A tryptophan on a helix stands out in a binding site otherwise built from strands and loops. The site belongs to a cupin type-2 domain-containing protein, and the binder is a 124-residue nanobody. All structures here are modeled, and the effects on binding are estimates that no experiment has checked.

Target sequence: MAAQVFLKRGCVVASHRHESEQLTYILEGSLEFTLPSGKVRVGEGQVLVIPSNMEHGAMALEDTLDLDIFSPIREGWLTGQDHYLRRER

Starting nanobody: QVQLQESGGGLVQTGGSLRLSCKASGRTSSIRTMAWSRQAPGKQREFVASIWVGLGIAYYSGSVKGRFTVSRDNAKETVYLQMNDLKPEDSAVYYCAASKYLTAGLSAGEADYWGRGTQVTVSS

Predicted starting complex, target first:
């Protein structure tokens, strides 16, 4: 599953975990991630890979556009019309 | 068509807590994000919190970080906003919103459906 997500500066992604491995690619701006290993800043053109079931949260250090890719897709995400959505850019 | 109905607003003292609920009905299978926004008199509507359907990833504005918690009943079409340590600045009409797309906030034009709002008043 892929999602293009806009976060206004100061927006917080609550700490959580999920079975899917996550790849986050920052298109514009920057996020500060909080991981078990500490805090990591991810800026424009950079990628962070979050392994399956690793606890993570984030904060937008500026207005940020990111691309998040989750693999494998859980069956609950496919309920309704959830496929890789082109309109989610 | 999706309809959103908020409840749980009211008057509370500074430092107090409230829990808002928003029930979605109708063609809810298309909803991917549910969220809360608020509007104080004379101010623009601002994003408060959102949560993704499925993964349950939650996003918060910086102004409510650590005090508010958004959650969704995984078996129901209901989203909640637990508001703790309330301040007079939190006084506003709180709106439930929903989007057909996965999104962190509800920037202008991102919500497909809006509720009628519920008033929260925090007294000093």
């Amino acid at each position: 599953m892929a999602a293009q997500v806009f976060l206004k500066r100061g927006c917080v992604v609550a700490s959580h975990r999920h079975e899917s491995e996550q790849l986050t690619y920052i298109l514009e701006g920057s996020l500060e991630f909080t991981l078990p290993s500490g805090k990591v800043r991810v800026g424009e053109g950079q990628v962070l890979v979050i392994p399956s079931n690793m606890e993570h949260g984030a904060m937008a250090l500026e207005d940020t556009l990111d691309l998040d890719i989750f693999s494998p897709i859980r069956e609950g995400w496919l309920t309704g019309q959830d496929h890789y959505l082109r309109r989610e850019r | 068509q999706v309809q959103l109905q908020e409840s749980g607003g009211g008057l509370v003292q500074t430092g107090g807590s409230l829990r808002l609920s928003c029930k979605a009905s109708g063609r809810t299978s298309s909803i991917r994000t549910m969220a809360w926004s608020r509007q104080a008199p004379g101010k623009q509507r601002e994003f408060v919190a959102s949560i993704w359907v499925g993964l349950g990833i939650a996003y918060y504005s910086g102004s409510v970080k650590g005090r508010f918690t958004v959650s969704r009943d995984n078996a129901k079409e209901t989203v909640y906003l637990q508001m703790n340590d309330l301040k007079p600045e939190d006084s506003a009409v709180y709106y439930c919103a929903a989007s057909k797309y996965l999104t962190a906030g509800l920037s202008a034009g991102e919500a497909d459906y809006w509720g009628r709002g519920t008033q929260v008043t925090v007294s000093s």

Residues are numbered sequentially along each chain, without antibody numbering. At the start, the binder's CDR2 loop reaches that tryptophan, W77, along with target V5, H16, H18 and F70. Binder A58 and Y60 form backbone hydrogen bonds with target A14 and V12, while CDR3 meets target M1, A3 and L7. Every change is made to the binder, and each design is compared with the reference, the best design so far.

## Design 1

In CDR2, binder I57 rests against target H16 and F70. What does changing I to T at position 57 do?

Result: The design is a poorer predicted binder and is set aside. It has no reliably modeled pose. Threonine is shorter and more polar, so it probably covers the two rings less well.

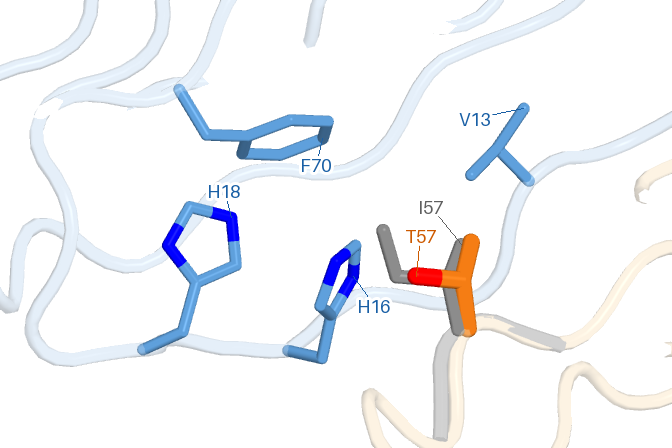
I to T at position 57 near target H16, H18 and F70, with the old side chain gray, the new one orange and target residues blue. In every panel, a dashed line is a polar contact in that particular model; the description keeps to bonds found in a majority of the models.

## Design 2

Binder G54 in CDR2 grazes target W77, and L102 in CDR3 contacts target M1 and A3. What follows from G to V at position 54 together with L to H at position 102?

Result: The pair makes a better predicted binder, which becomes the reference. The binder repositions, with H102 against target M1 and V54 making no consistent contact. Binder W52 gains target M1, while binder L55 loses W77. The new seating may be the benefit, but neither change can be credited alone.

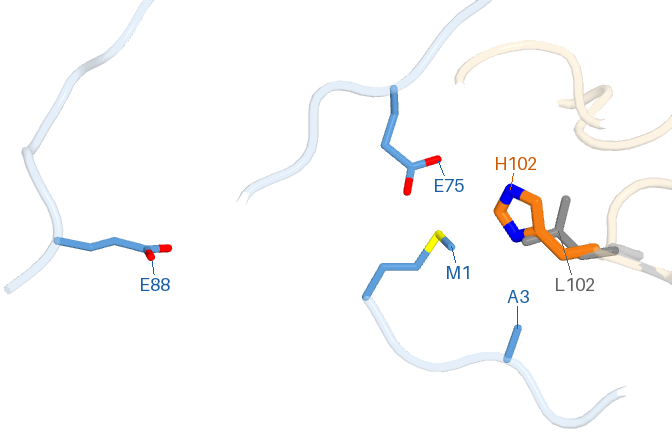
L to H at position 102, with target M1, A3, E75 and E88.

## Design 3

Binder T103 in CDR3 only brushes target V5. How does T to R at position 103 fare?

Result: This is a better predicted binder and the new reference. Arginine also just brushes V5, but neighboring binder A104 now settles against it. The loop may sit more snugly, though arginine's own contacts do not explain the gain.

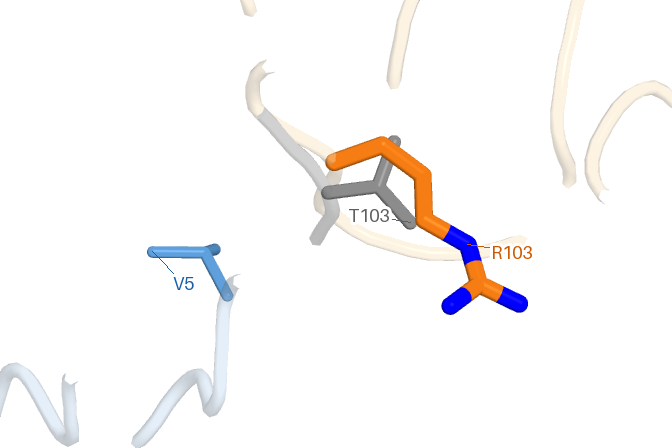
T to R at position 103, beside target V5.

## Design 4

Binder Y101 in CDR3 has no lasting contact with the target. What happens with Y to S at position 101?

Result: Predicted binding is about the same, so the reference stays. Serine makes no regular contact either, the pose moves, and binder A104 loses target V5. The aromatic ring appears dispensable here.

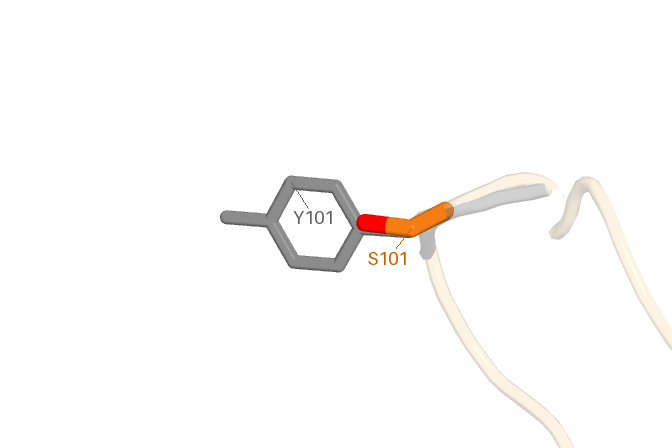
Y to S at position 101, with no target residue near enough to draw.

## Design 5

Binder A104 in CDR3 lies against target V5 and L7. What is the effect of A to Y at position 104?

Result: A far poorer predicted binder emerges and is discarded. Its placement on the target is uncertain. A likely reason is that tyrosine cannot fit where alanine's methyl group meets the target strand.

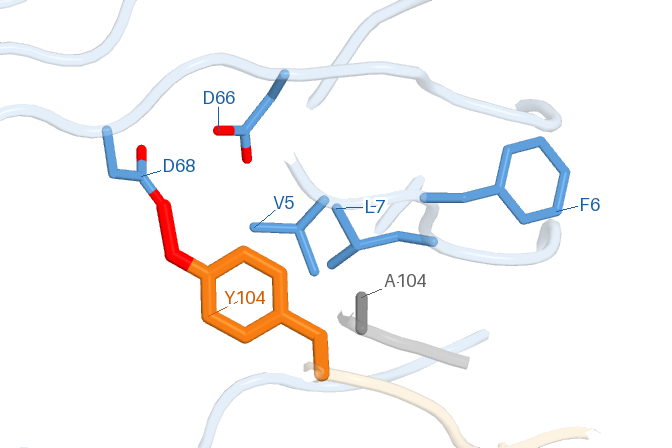
A to Y at position 104, with target V5, F6, L7, D66 and D68.

## Design 6

The reference still has A104 against target V5 and L7. How does A to F at position 104 compare?

Result: It too is a far poorer predicted binder, with no dependable pose, and alanine stays. Phenylalanine lacks tyrosine's hydroxyl, so bulk is the likelier problem for both. Even a hydrophobic patch needs a side chain that fits.

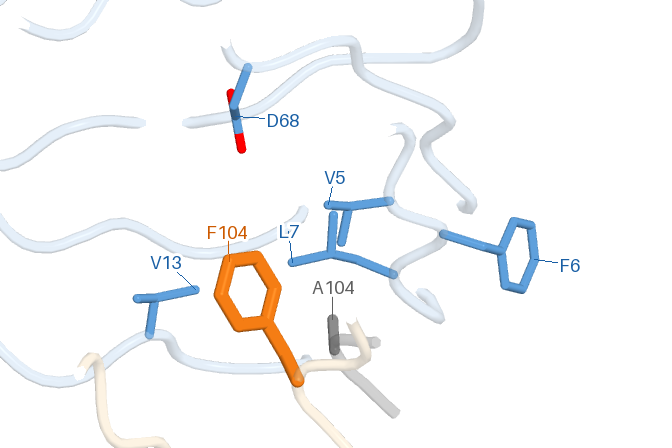
A to F at position 104, with target V5, F6, L7, V13 and D68.

## Design 7

In the current reference, binder I57 contacts target H16, H18 and F70. What does I to T at position 57 do in this setting?

Result: This time the design is a far poorer predicted binder, and isoleucine is kept. Again no clear pose emerges. Both residues are beta-branched, which suggests that isoleucine's larger nonpolar surface is what matters.

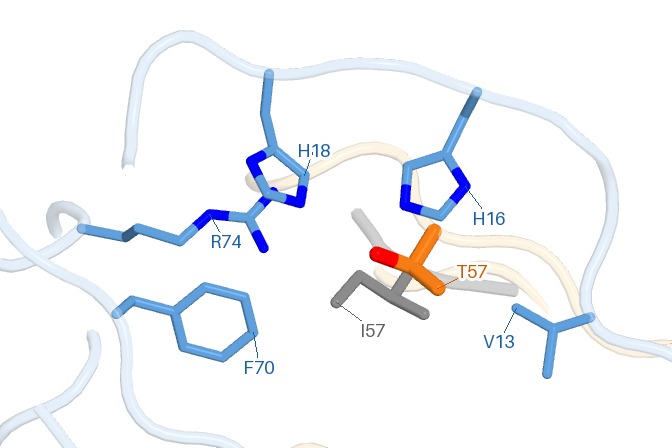
I to T at position 57, with target V13, H16, H18, F70 and R74.

## Design 8

In CDR2, binder V54 skims target R74, G76 and W77, while Y59 lies on target L7, C11 and V13. What comes of V to F at position 54 with Y to W at position 59?

Result: Together they yield a far poorer predicted binder, and neither is kept. The binder cannot be placed with confidence. Both side chains grow, so crowding is plausible, but this design cannot show which is responsible.

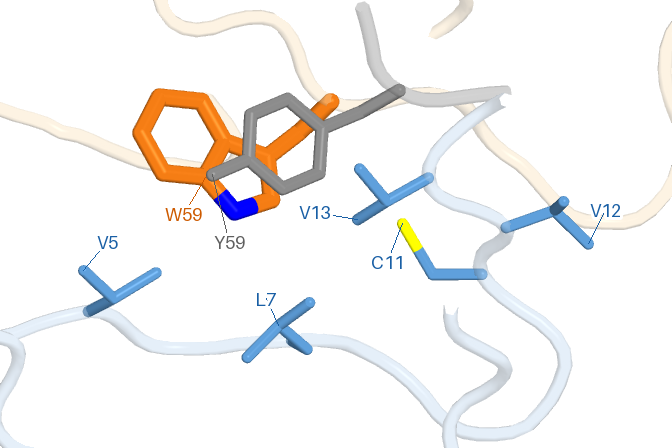
Y to W at position 59, with target V5, L7, C11, V12 and V13.

## Design 9

Binder S29 in CDR1 makes no sustained target contact. Does S to R at position 29 matter?

Result: The design is neither a better nor a poorer predicted binder, and serine remains. Although the pose shifts, arginine finds no stable partner, probably because this position lies outside the interface.

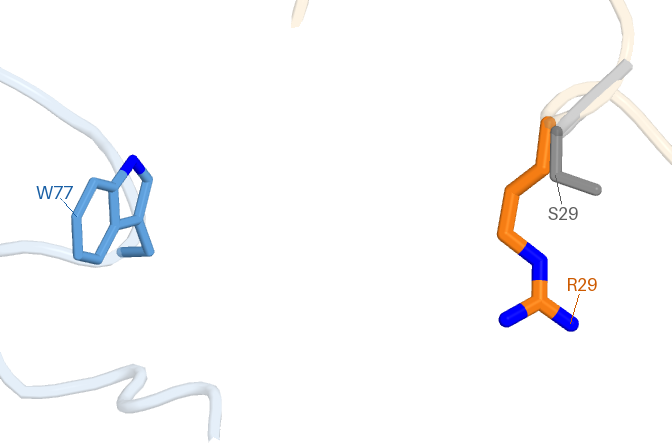
S to R at position 29, with target W77.

## Design 10

Binder V54 lightly touches target R74, G76 and W77, and I57 contacts target H16, H18 and F70. How do V to H at position 54 and I to Q at position 57 perform together?

Result: The outcome is a far poorer predicted binder, leaving the reference in place. In a shifted pose, H54 meets target T79, and Q57 hydrogen-bonds to target H16 and R74. Binder R32 bonds to the backbone of target T79, and binder L55 reaches target G76. Binder W52 trades target M1, A3 and F70 for W77. The new polar bonds apparently do not repay the lost hydrophobic packing, though the two changes cannot be separated.

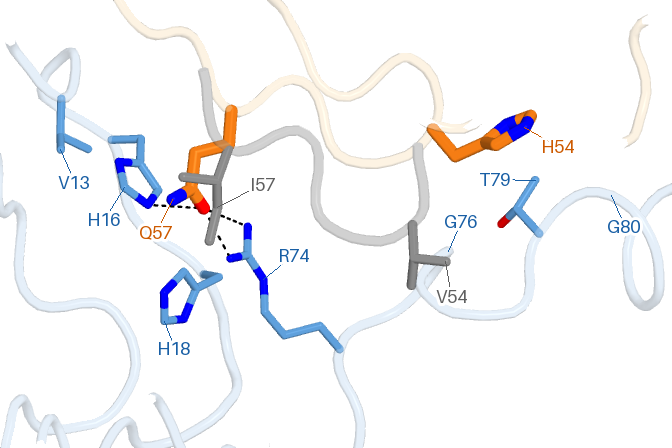
I to Q at position 57 and V to H at position 54, with target H16, H18, R74, G76 and T79.

## Design 11

Binder H102 in CDR3 sits against target M1 and A3. What does H to V at position 102 bring?

Result: Valine gives a better predicted binder, which takes over as the reference. The binder reseats, and V102 contacts target V5 while forming a backbone hydrogen bond with target F6. Binder F47 gains target C11, binder L55 gains M1, and binder Y59 trades C11 for V5. Binder I57 loses target F70, and binder A104 loses V5. Valine favors an extended backbone, which may help CDR3 pair with the target strand.

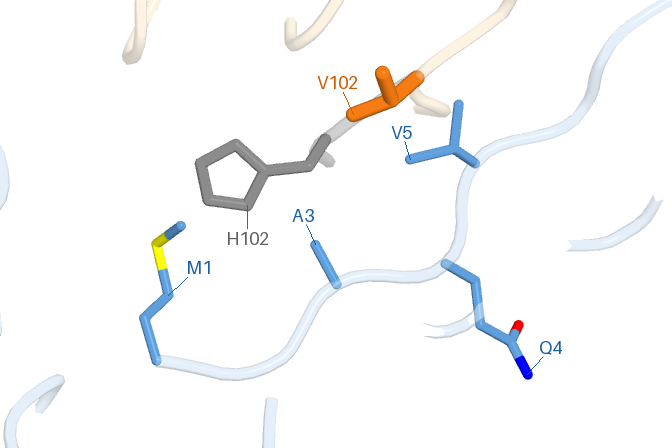
H to V at position 102, with target M1, A3, Q4 and V5.

## Design 12

Binder Y101 now leans on target F6. What happens with Y to E at position 101?

Result: The design is a comparable predicted binder, so tyrosine stays. Glutamate also contacts F6, perhaps through its methylene groups. As with serine earlier, losing the ring seems to cost little.

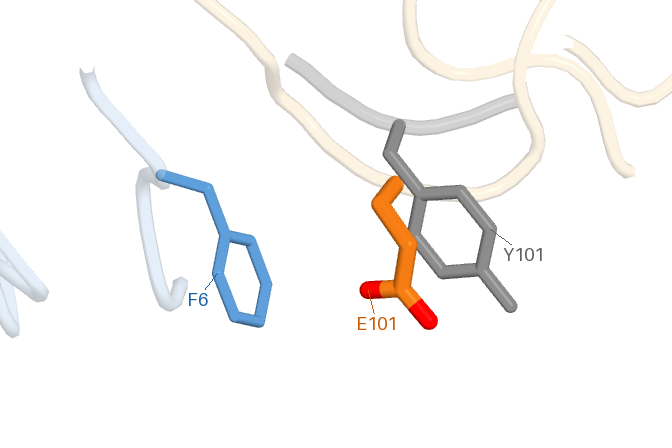
Y to E at position 101, beside target F6.

## Design 13

Binder R103 also lies against target F6 in this reference. What is the effect of R to D at position 103?

Result: Aspartate makes a far poorer predicted binder and is dropped. It only grazes target Q4, V5 and F6, and the pose moves. Binder Y101 loses F6, V102 loses its backbone bond to F6, and binder V54 leaves target W77. A short, negative side chain probably suits the aromatic face poorly, loosening the strand pairing.

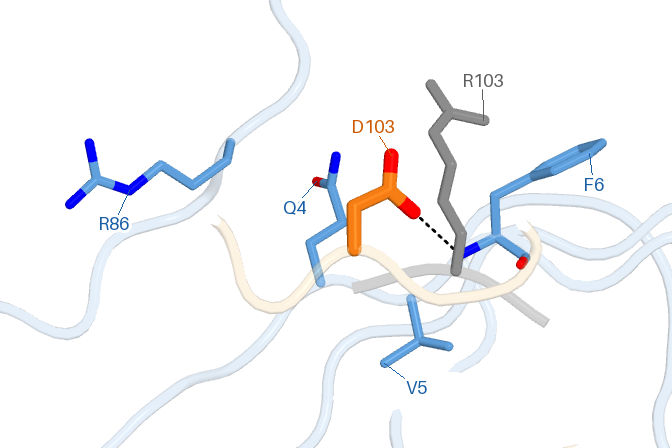
R to D at position 103, with target Q4, V5, F6 and R86.

## Design 14

In CDR2, binder L55 touches target M1, F70 and W77. How does L to A at position 55 fare?

Result: Predicted binding hardly changes, and the reference is retained. Alanine keeps W77 but no longer reaches M1 or F70. Those leucine contacts evidently add little, so a well-connected residue need not be essential.

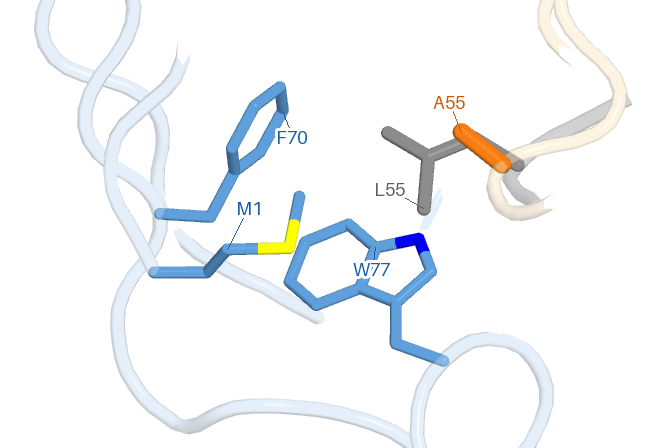
L to A at position 55, with target M1, F70 and W77.

## Design 15

Binder V54 now rests on target W77. What does V to F at position 54 do by itself?

Result: It gives a similar predicted binder, so valine remains. Phenylalanine keeps W77 and adds target M1, with no clear benefit. This tolerance casts suspicion on the tryptophan at position 59 in Design 8, although the reference has changed since then.

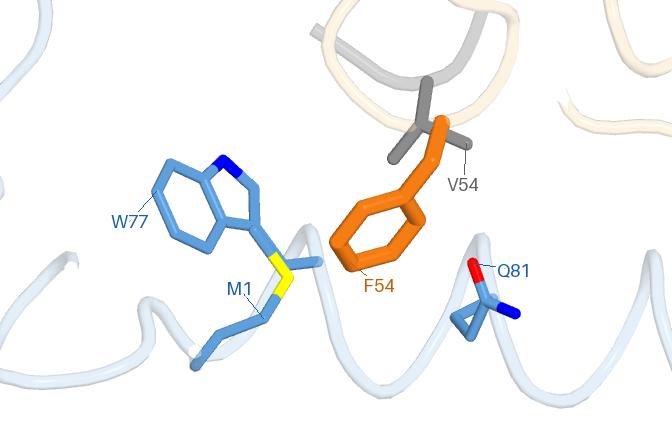
V to F at position 54, with target M1, W77 and Q81.

## Design 16

The reference has binder R103 against target F6. What follows from R to L at position 103?

Result: The design is a far poorer predicted binder, and arginine stays. Leucine still contacts F6, but the pose shifts and binder V54 and L55 both lose target W77. Nonpolar contact alone seems insufficient. Arginine's reach or its positive charge, which can interact favorably with an aromatic ring, may be what leucine and aspartate lack.

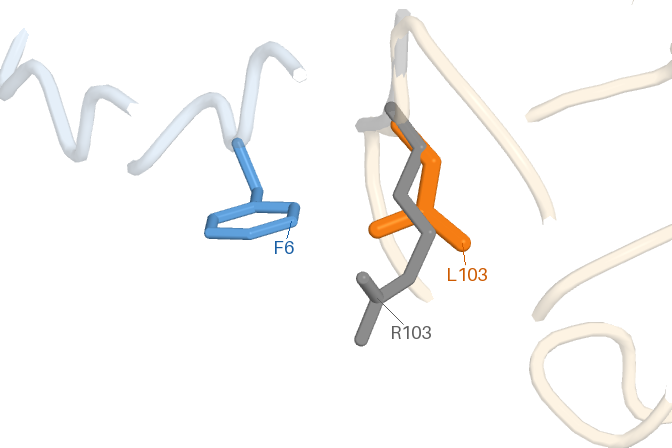
R to L at position 103, beside target F6.

## The overall best design

Design 11 is the best, and a far better predicted binder than the start, with a confidently modeled interface. It carries G to V at position 54, L to V at position 102 (by way of H), and T to R at position 103.

Final nanobody: QVQLQESGGGLVQTGGSLRLSCKASGRTSSIRTMAWSRQAPGKQREFVASIWVVLGIAYYSGSVKGRFTVSRDNAKETVYLQMNDLKPEDSAVYYCAASKYVRAGLSAGEADYWGRGTQVTVSS

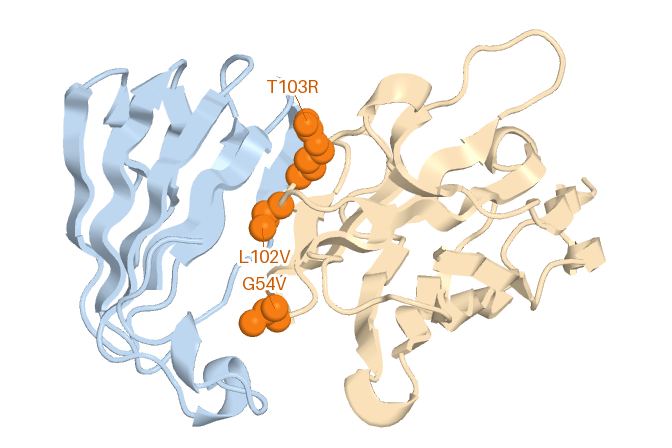
The final complex, with the target pale blue, the binder pale orange and side chains that differ from the start as orange spheres.

## What this target wants

The predictions favor backbone pairing with the target, supported by well-fitted hydrophobic side chains. Binder A58 and Y60 bond to the backbone of target A14 and V12, while binder V102 and A104 bond to target F6, with A104 also reaching K8. Binder E110 adds a salt bridge to K8.

In CDR3, the models prefer valine at 102 against target V5, arginine at 103 against F6, and a small alanine at 104 against L7. In CDR2, they favor nonpolar isoleucine at 57 beside target H16. Binder W52 covers target M1, A3 and F70, and binder Y59 covers V5, L7 and V13, though neither was changed alone. Positions 54 and 55 meet target W77 and tolerate nonpolar side chains of different sizes, while 29 and 101 accept the changes tried.

The predictions argue against aromatic bulk at 104, threonine at 57, and aspartate or leucine at 103. They also disfavor F54 combined with W59, and H54 combined with Q57, a pair that gains hydrogen bonds while giving up hydrophobic packing.